# Nanobody recognition of a YhzD-like protein

The site on the YhzD-like protein of Mesobacillus foraminis posed a mixed chemical problem. An exposed strand lay beside a helix and a polar loop, placing backbone groups, hydrophobic side chains and charges close together. A binder had to cover this surface while compensating the polar groups it removed from water. All structures and binding outcomes described here were computed rather than measured.

Target sequence: MKFKITMASGKEYIVHSQSFAALEEELINPDQDLKNSLVYLDREQTLKVNPSHISCVEKLVEQTNGK

Starting nanobody (VHH): QVQLVESGGGLVQAGGSLRLSCAASGRTSNIRYTGWFRQAQGKEREFVATILWKSGLPYYTNSVKGRFTISRDDATNTVYLQMNSLKPEDTAIYYCAAASPDSDGDPEDDEDYKYWGQGTQVTVSS

The two are predicted to dock like this:
Amino acid sequence: MKFKITMASGKEYIVHSQSFAALEEELINPDQDLKNSLVYLDREQTLKVNPSHISCVEKLVEQTNGK
Amino acid sequence: QVQLVESGGGLVQAGGSLRLSCAASGRTSNIRYTGWFRQAQGKEREFVATILWKSGLPYYTNSVKGRFTISRDDATNTVYLQMNSLKPEDTAIYYCAAASPDSDGDPEDDEDYKYWGQGTQVTVSS
């Protein structure tokens, strides 16, 4: 799945995750607050963001499955 | 048990704005996220937006991008859906829904939501 993460600055990043629940685990502490430290959003470790500065998350529907 | 009461629906001209409210009461510590679904006549109910209850992180469907804003007031346990630049295609019954901590963490799946409000009609005329 593709998600668009919009930062408080207005910068937008496209990230891949198996599900929203999997993405949520990357962004949220066990106590359910947003993490307040830099975390990697990609497996190649080329993009760090602070989840506490995320403005919103949006699921991208970029293609119709083989219809 | 969580009770949800929607308000703020109505008739509006295309390009106009409405703000929907969803007041939550009862055991609100048992809410994982609260959001909105909508159902147009003759269509399946579809996900609009949800907000994580504790963190306040908003999550949207692409079709409402940039036009709708979901927010939460912690003091009143109320979730708002601010709808701007409304289009006739936004005409639907809007339902507030809340997921419990034992949900699957799939906010777009209406089966993930345990508690539902009565719905409020939004009609956008051209």

Residues are numbered sequentially along each chain, without an antibody numbering scheme. Replacements were all in the binder, and each variant was compared with its parent, the best design at that point.

## The strand edge and neighbouring helix

The variant combining Pro58Met, Tyr59Trp, Gly105Arg and Pro107Tyr ranked worse than the starting design. In the parent, binder Pro58 paired its backbone with target Val57, and binder Tyr59 lay against target Phe3, Phe20, Val57 and Lys59. Binder Pro107 rested on target Phe20, which binder Gly105 grazed. Larger side chains may have crowded this patch, but the variant could not be placed reliably.

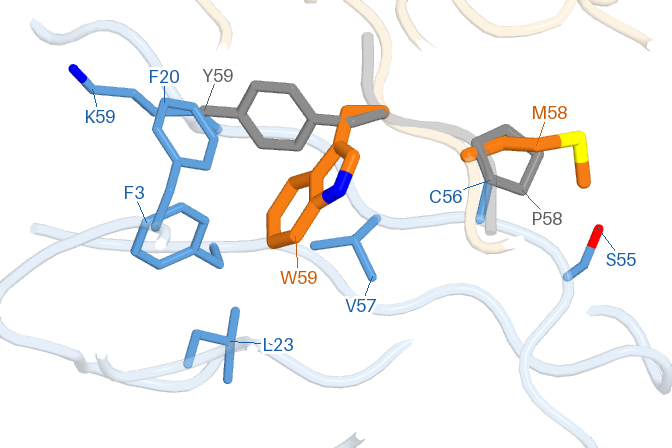
Tyr59Trp and Pro58Met near target Phe3, Phe20, Cys56 and Val57, with old side chains gray, new ones orange and target residues blue. Each close-up shows one of several predicted models, with close polar atoms joined by dashes; the discussion ignores those that don't recur across predictions.

Arg32Lys, Leu52Val and Tyr59His together were predicted to destabilize the complex. Binder Arg32 had formed a salt bridge with target Glu24, while binder Leu52 touched target Phe20, Glu24 and Ile28. The smaller valine and histidine may have covered this surface less well, although no dependable structure emerged to show it.

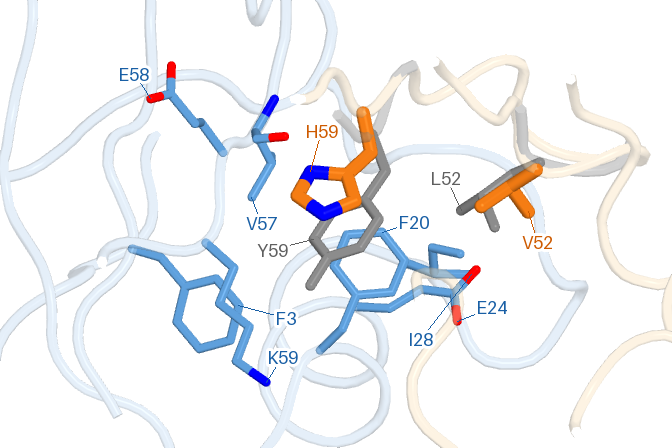
Tyr59His and Leu52Val beside target Phe3, Phe20, Glu24 and Ile28.

A variant carrying Leu52Asn, Pro101Leu and Asp104Lys ranked worse, and its binding geometry was uncertain. Of the replaced residues, only Leu52 had made substantial contact; Asp104 brushed target Ala21, and Pro101 had no steady partner. Either lost hydrophobic packing or an altered CDR3 shape could have been responsible.

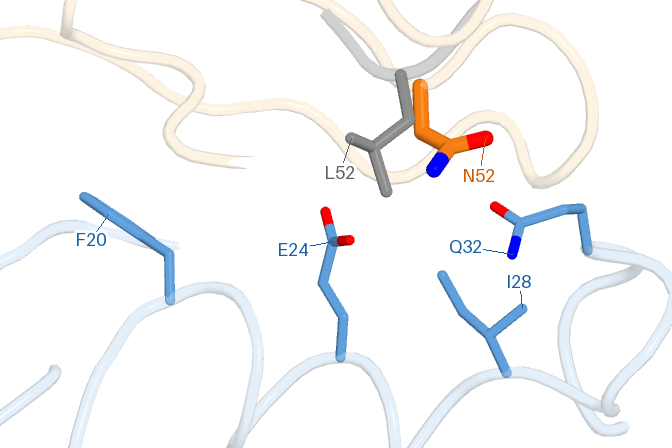
Leu52Asn among target Phe20, Glu24, Ile28 and Gln32.

Pairing Asp104Leu with Pro107Ser was predicted to destabilize the complex. Serine removed the rigid ring that had rested on target Phe20, and leucine put a nonpolar group at the rim near target Ala21. A looser CDR3 was a plausible cause, but the new contacts could not be assigned.

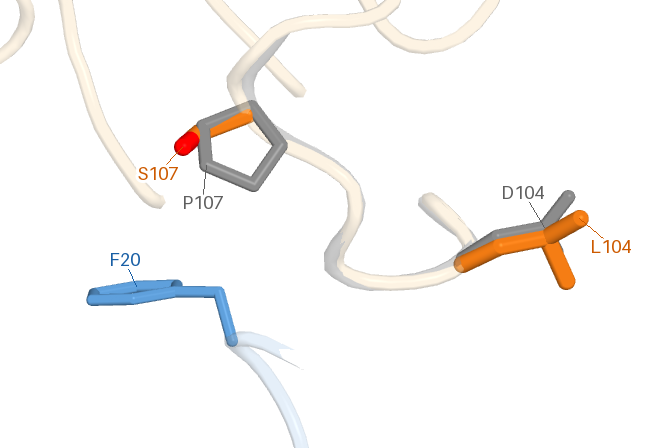
Pro107Ser and Asp104Leu near target Phe20, with the variant overlaid on the parent's pose.

With Leu52Phe, Tyr59Asn and Glu108Gln, the design ranked worse and had no well-defined position on the target. It gave up the aromatic ring of binder Tyr59 and the charge with which binder Glu108 had paired with target Lys59, while adding bulk beside the helix. Any of these could have contributed.

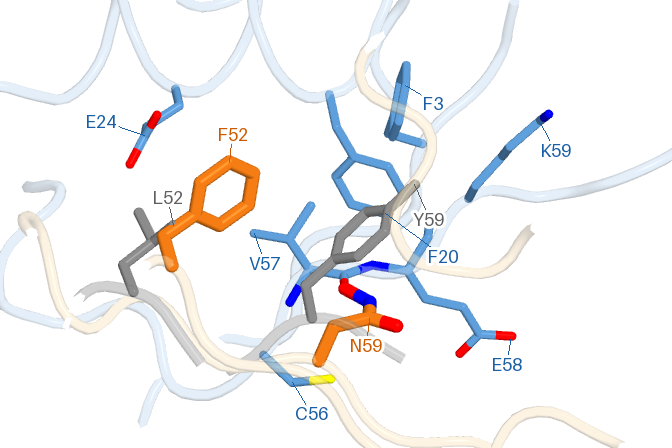
Tyr59Asn and Leu52Phe with target Phe3, Phe20, Glu24, Val57 and Lys59.

## Target Glu24 and the adjoining loop

The combination of Arg32Lys, Tyr33His and Leu52Asn was predicted to stabilize the complex and became the parent. Binder residue 32 lost its salt bridge to target Glu24 and, as lysine, lay against target Gln32. Binder His33 hydrogen-bonded to target Glu24, whereas the tyrosine had made no steady contact. Binder Asn52 exchanged leucine's packing for hydrogen bonds to target Glu24 and Gln32. Elsewhere, binder Ser55 gained a backbone hydrogen bond with target Gln32, and binder Lys54 and Asn62 reached target Asp33 and Val61, respectively.

Neutral hydrogen-bond donors thus appeared to suit this carboxylate. Arg32Lys and Leu52Asn had each occurred in a poorer variant, however, so any benefit from them probably depended on the accompanying changes.

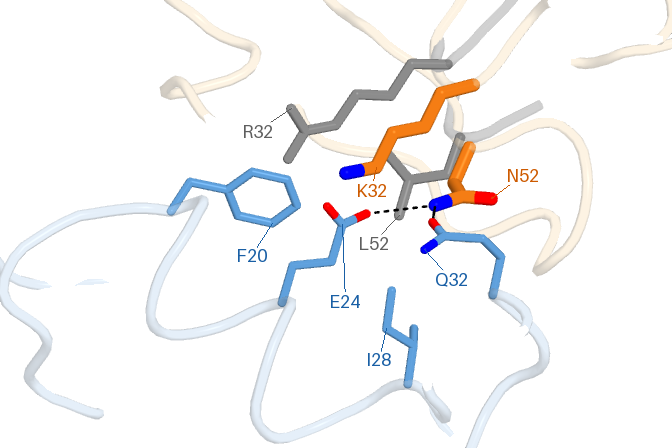
Leu52Asn and Arg32Lys near target Phe20, Glu24, Ile28 and Gln32.

Asn52Leu, Asp102Ser and Asp110Glu produced a variant that ranked far worse than this new parent. Neither binder aspartate had made steady contact with the target, whereas binder Asn52 had bonded to target Glu24 and Gln32. Leucine's side chain cannot form those bonds, making it the likeliest cause, though it was not tested alone and the complex was poorly defined.

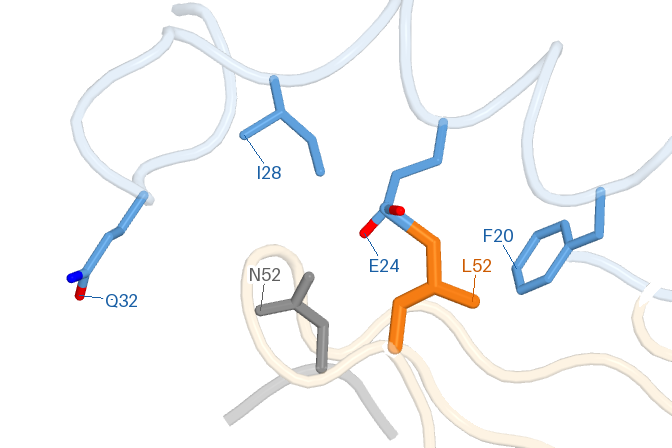
Asn52Leu facing target Phe20, Glu24, Ile28 and Gln32.

Lys54Arg with Pro107Phe was predicted to destabilize the complex greatly. Binder Lys54 had hydrogen-bonded to the backbone of target Asp31, lain along target Gln32 and formed a salt bridge with target Asp33. Binder Pro107 had covered target Phe20 and Ala21. No reliable arrangement was found, but since arginine kept the charge, a shape mismatch at either position seemed plausible.

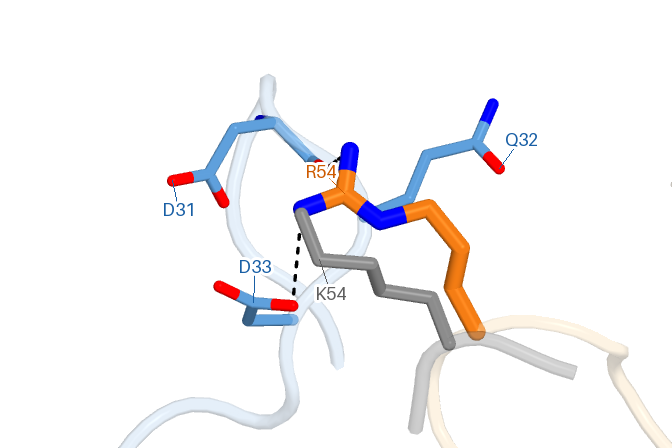
Lys54Arg beside target Asp31, Gln32 and Asp33.

The set Lys54His, Pro58Asn, Tyr59Met and Asp106Lys ranked far worse, leaving the binder's placement unresolved. Binder Asp106 had accepted a hydrogen bond from the backbone of target Phe20 at the start of the helix, where exposed amide groups generally favor an acid over lysine. The other replacements changed residues contacting the acidic loop and the strand, so the cause could not be isolated.

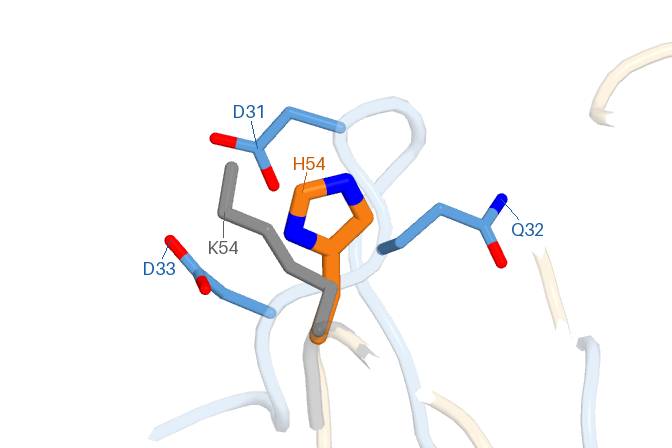
Lys54His near target Asp31, Gln32 and Asp33, with the variant superimposed on the parent's pose.

## The helix face and the binder residues behind it

Thr34Val and Asp112Tyr together ranked better and were carried forward. Neither position contacted the target steadily before or after replacement. Binder Leu57 nevertheless gained packing against target Leu34, and binder Asp106 added contact with target Phe20 and a hydrogen bond to the backbone of target Ala21. The effect may have been indirect, through loop conformation; contacts at the replaced positions did not explain it.

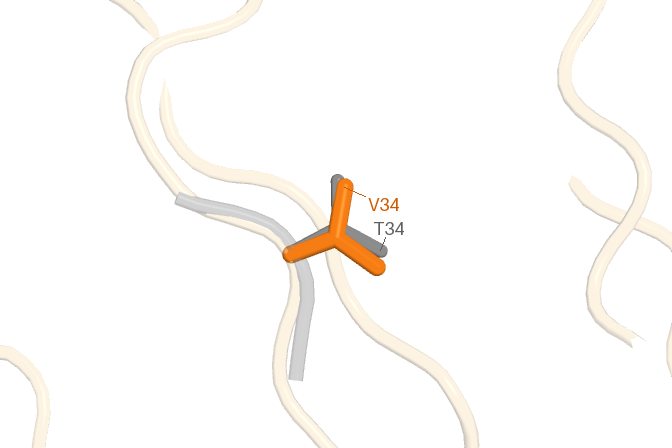
Thr34Val, with no target residue close enough to be drawn.

Introducing Lys54Thr, Asp106Val and Glu108Trp was predicted to destabilize the complex severely. In the parent, binder Asp106 capped the helix through hydrogen bonds to target Ser19 and the backbone of target Phe20 and Ala21, a role valine cannot fill. The variant also lacked the charges that had paired with target Asp33 and Lys59. These combined losses probably explained why no convincing complex was obtained.

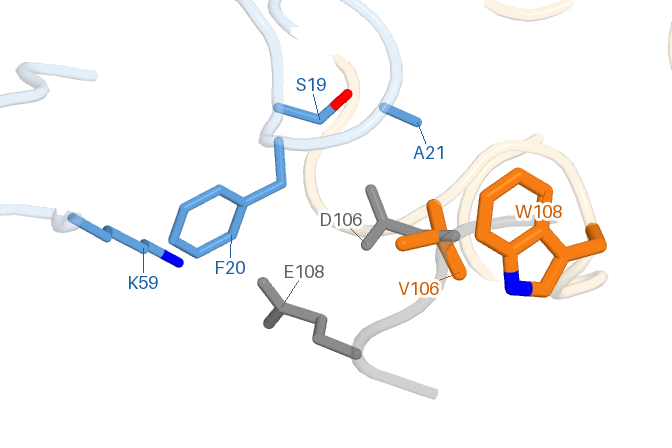
Asp106Val and Glu108Trp near target Ser19, Phe20, Ala21 and Lys59.

Lys32Arg, His33Tyr and Asn52Leu, which restored the starting residues at these positions, ranked far worse and gave no trustworthy structure. Binder Lys32 had only grazed target Gln32, while binder His33 and Asn52 both hydrogen-bonded to target Glu24. The result supported the value of this polar pair without separating its members.

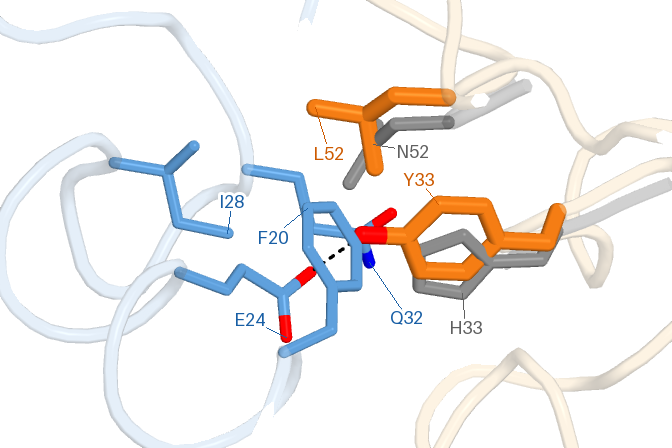
Asn52Leu and His33Tyr with target Phe20, Glu24, Ile28 and Gln32.

## The CDR2 strand and the rim around target Lys59

A variant with Lys54Tyr, Pro58Ser, Tyr59Arg and Gly105Ser ranked far worse. Binder Pro58 had sat against target Ser55 and Cys56, and binder Tyr59 had spanned the hydrophobic patch as far as target Lys59; binder Gly105 made little contact. The new geometry was uncertain, but arginine probably suited that patch poorly, and tyrosine could not reproduce the salt bridge from binder Lys54 to target Asp33.

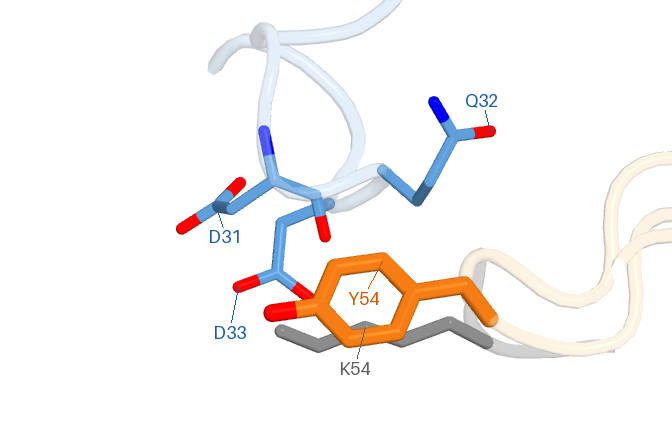
Lys54Tyr beside target Asp31, Gln32 and Asp33, with the variant laid over the parent's pose.

For Pro58Val, Gly105Ile and Glu108Asp, the prediction was a large destabilization, with no settled binding mode. Aspartate retained the charge that had paired with target Lys59. The other replacements removed a proline from the segment paired with target Val57 and a glycine close to target Ala21. Branched side chains there may have disturbed the backbone or crowded the helix.

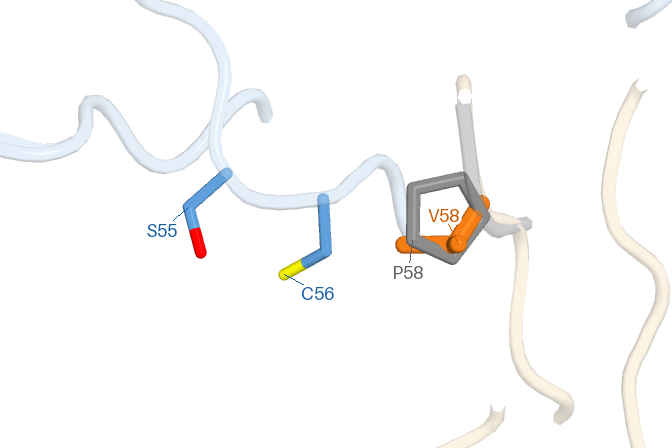
Pro58Val against target Ser55 and Cys56.

Gly56Lys, Asp104Lys, Glu108Asp and Asp110Glu were jointly predicted to stabilize the complex, and this variant became the parent. Binder Asp108 kept the salt bridge to target Lys59 without glutamate's additional packing, and the other positions had no steady contacts before or after. The contacts did not explain the gain, although added positive charge may have complemented the target's acidic groups. All but Gly56Lys had appeared in poorer variants, showing that a losing combination can contain tolerable replacements.

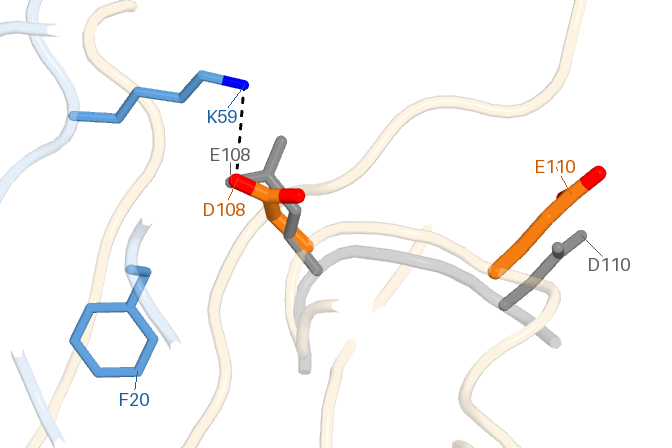
Glu108Asp and Asp110Glu with target Phe20 and Lys59.

Asp106Ser combined with Asp108Tyr ranked far worse. Binder Ser106 merely brushed target Phe20, losing the helix-capping hydrogen bonds. Binder Tyr108 traded the salt bridge for packing against target Phe3, Phe20 and Lys59, while binder Tyr59 lost contact with target Phe3, Glu58 and Lys59, suggesting that the rings competed for one patch. New contacts from binder Asn52, Tyr59 and Lys65 to target Ile28, Glu24 and Glu12, respectively, evidently did not compensate.

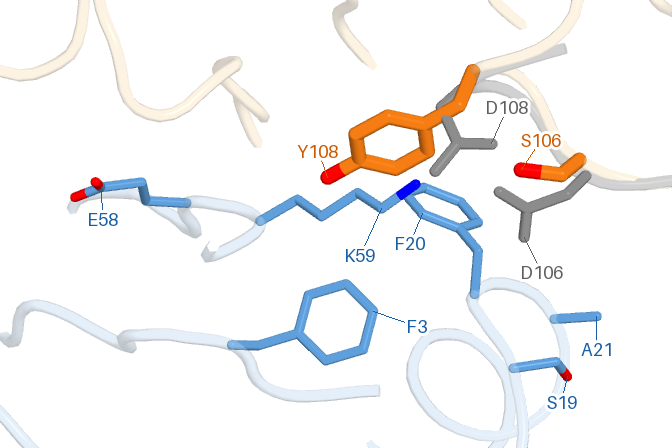
Asp108Tyr and Asp106Ser near target Phe3, Ser19, Phe20, Ala21 and Lys59.

## The interface as a whole

The best design carried Arg32Lys, Tyr33His, Thr34Val, Leu52Asn, Gly56Lys, Asp104Lys, Glu108Asp, Asp110Glu and Asp112Tyr. It ranked far better than the start, and its interface was predicted with moderate confidence.

Final sequence: QVQLVESGGGLVQAGGSLRLSCAASGRTSNIKHVGWFRQAQGKEREFVATINWKSKLPYYTNSVKGRFTISRDDATNTVYLQMNSLKPEDTAIYYCAAASPDSKGDPDDEEYYKYWGQGTQVTVSS

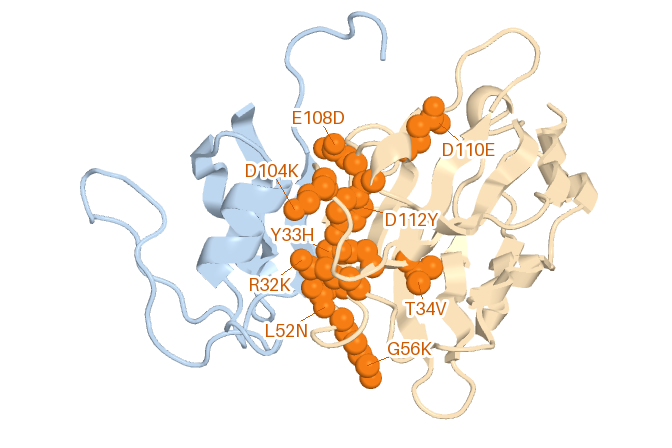
The whole final complex, with the target pale blue, the binder pale orange and side chains that differ from the start as orange spheres.

The predictions favored a binder that extended the target's sheet, with binder Pro58, Tyr60 and Asn62 making backbone hydrogen bonds along target Val57 and Lys59. Binder Leu57, Tyr59 and Pro107 covered the adjacent hydrophobic surface. Around this core, the preferred binder side chains were polar: His33 and Asn52 as partners for target Glu24, Lys54 against the acidic loop, Asp106 capping the helix, and an acid at position 108 opposite target Lys59.

Because every variant combined replacements, these individual preferences remained inferences. The predictions disfavored every combination that replaced binder Lys54, Pro58, Tyr59, Gly105, Asp106 or Pro107. They also argued against returning leucine to binder position 52 once the polar network had formed, and against trading the helix cap and salt bridge for more aromatic packing.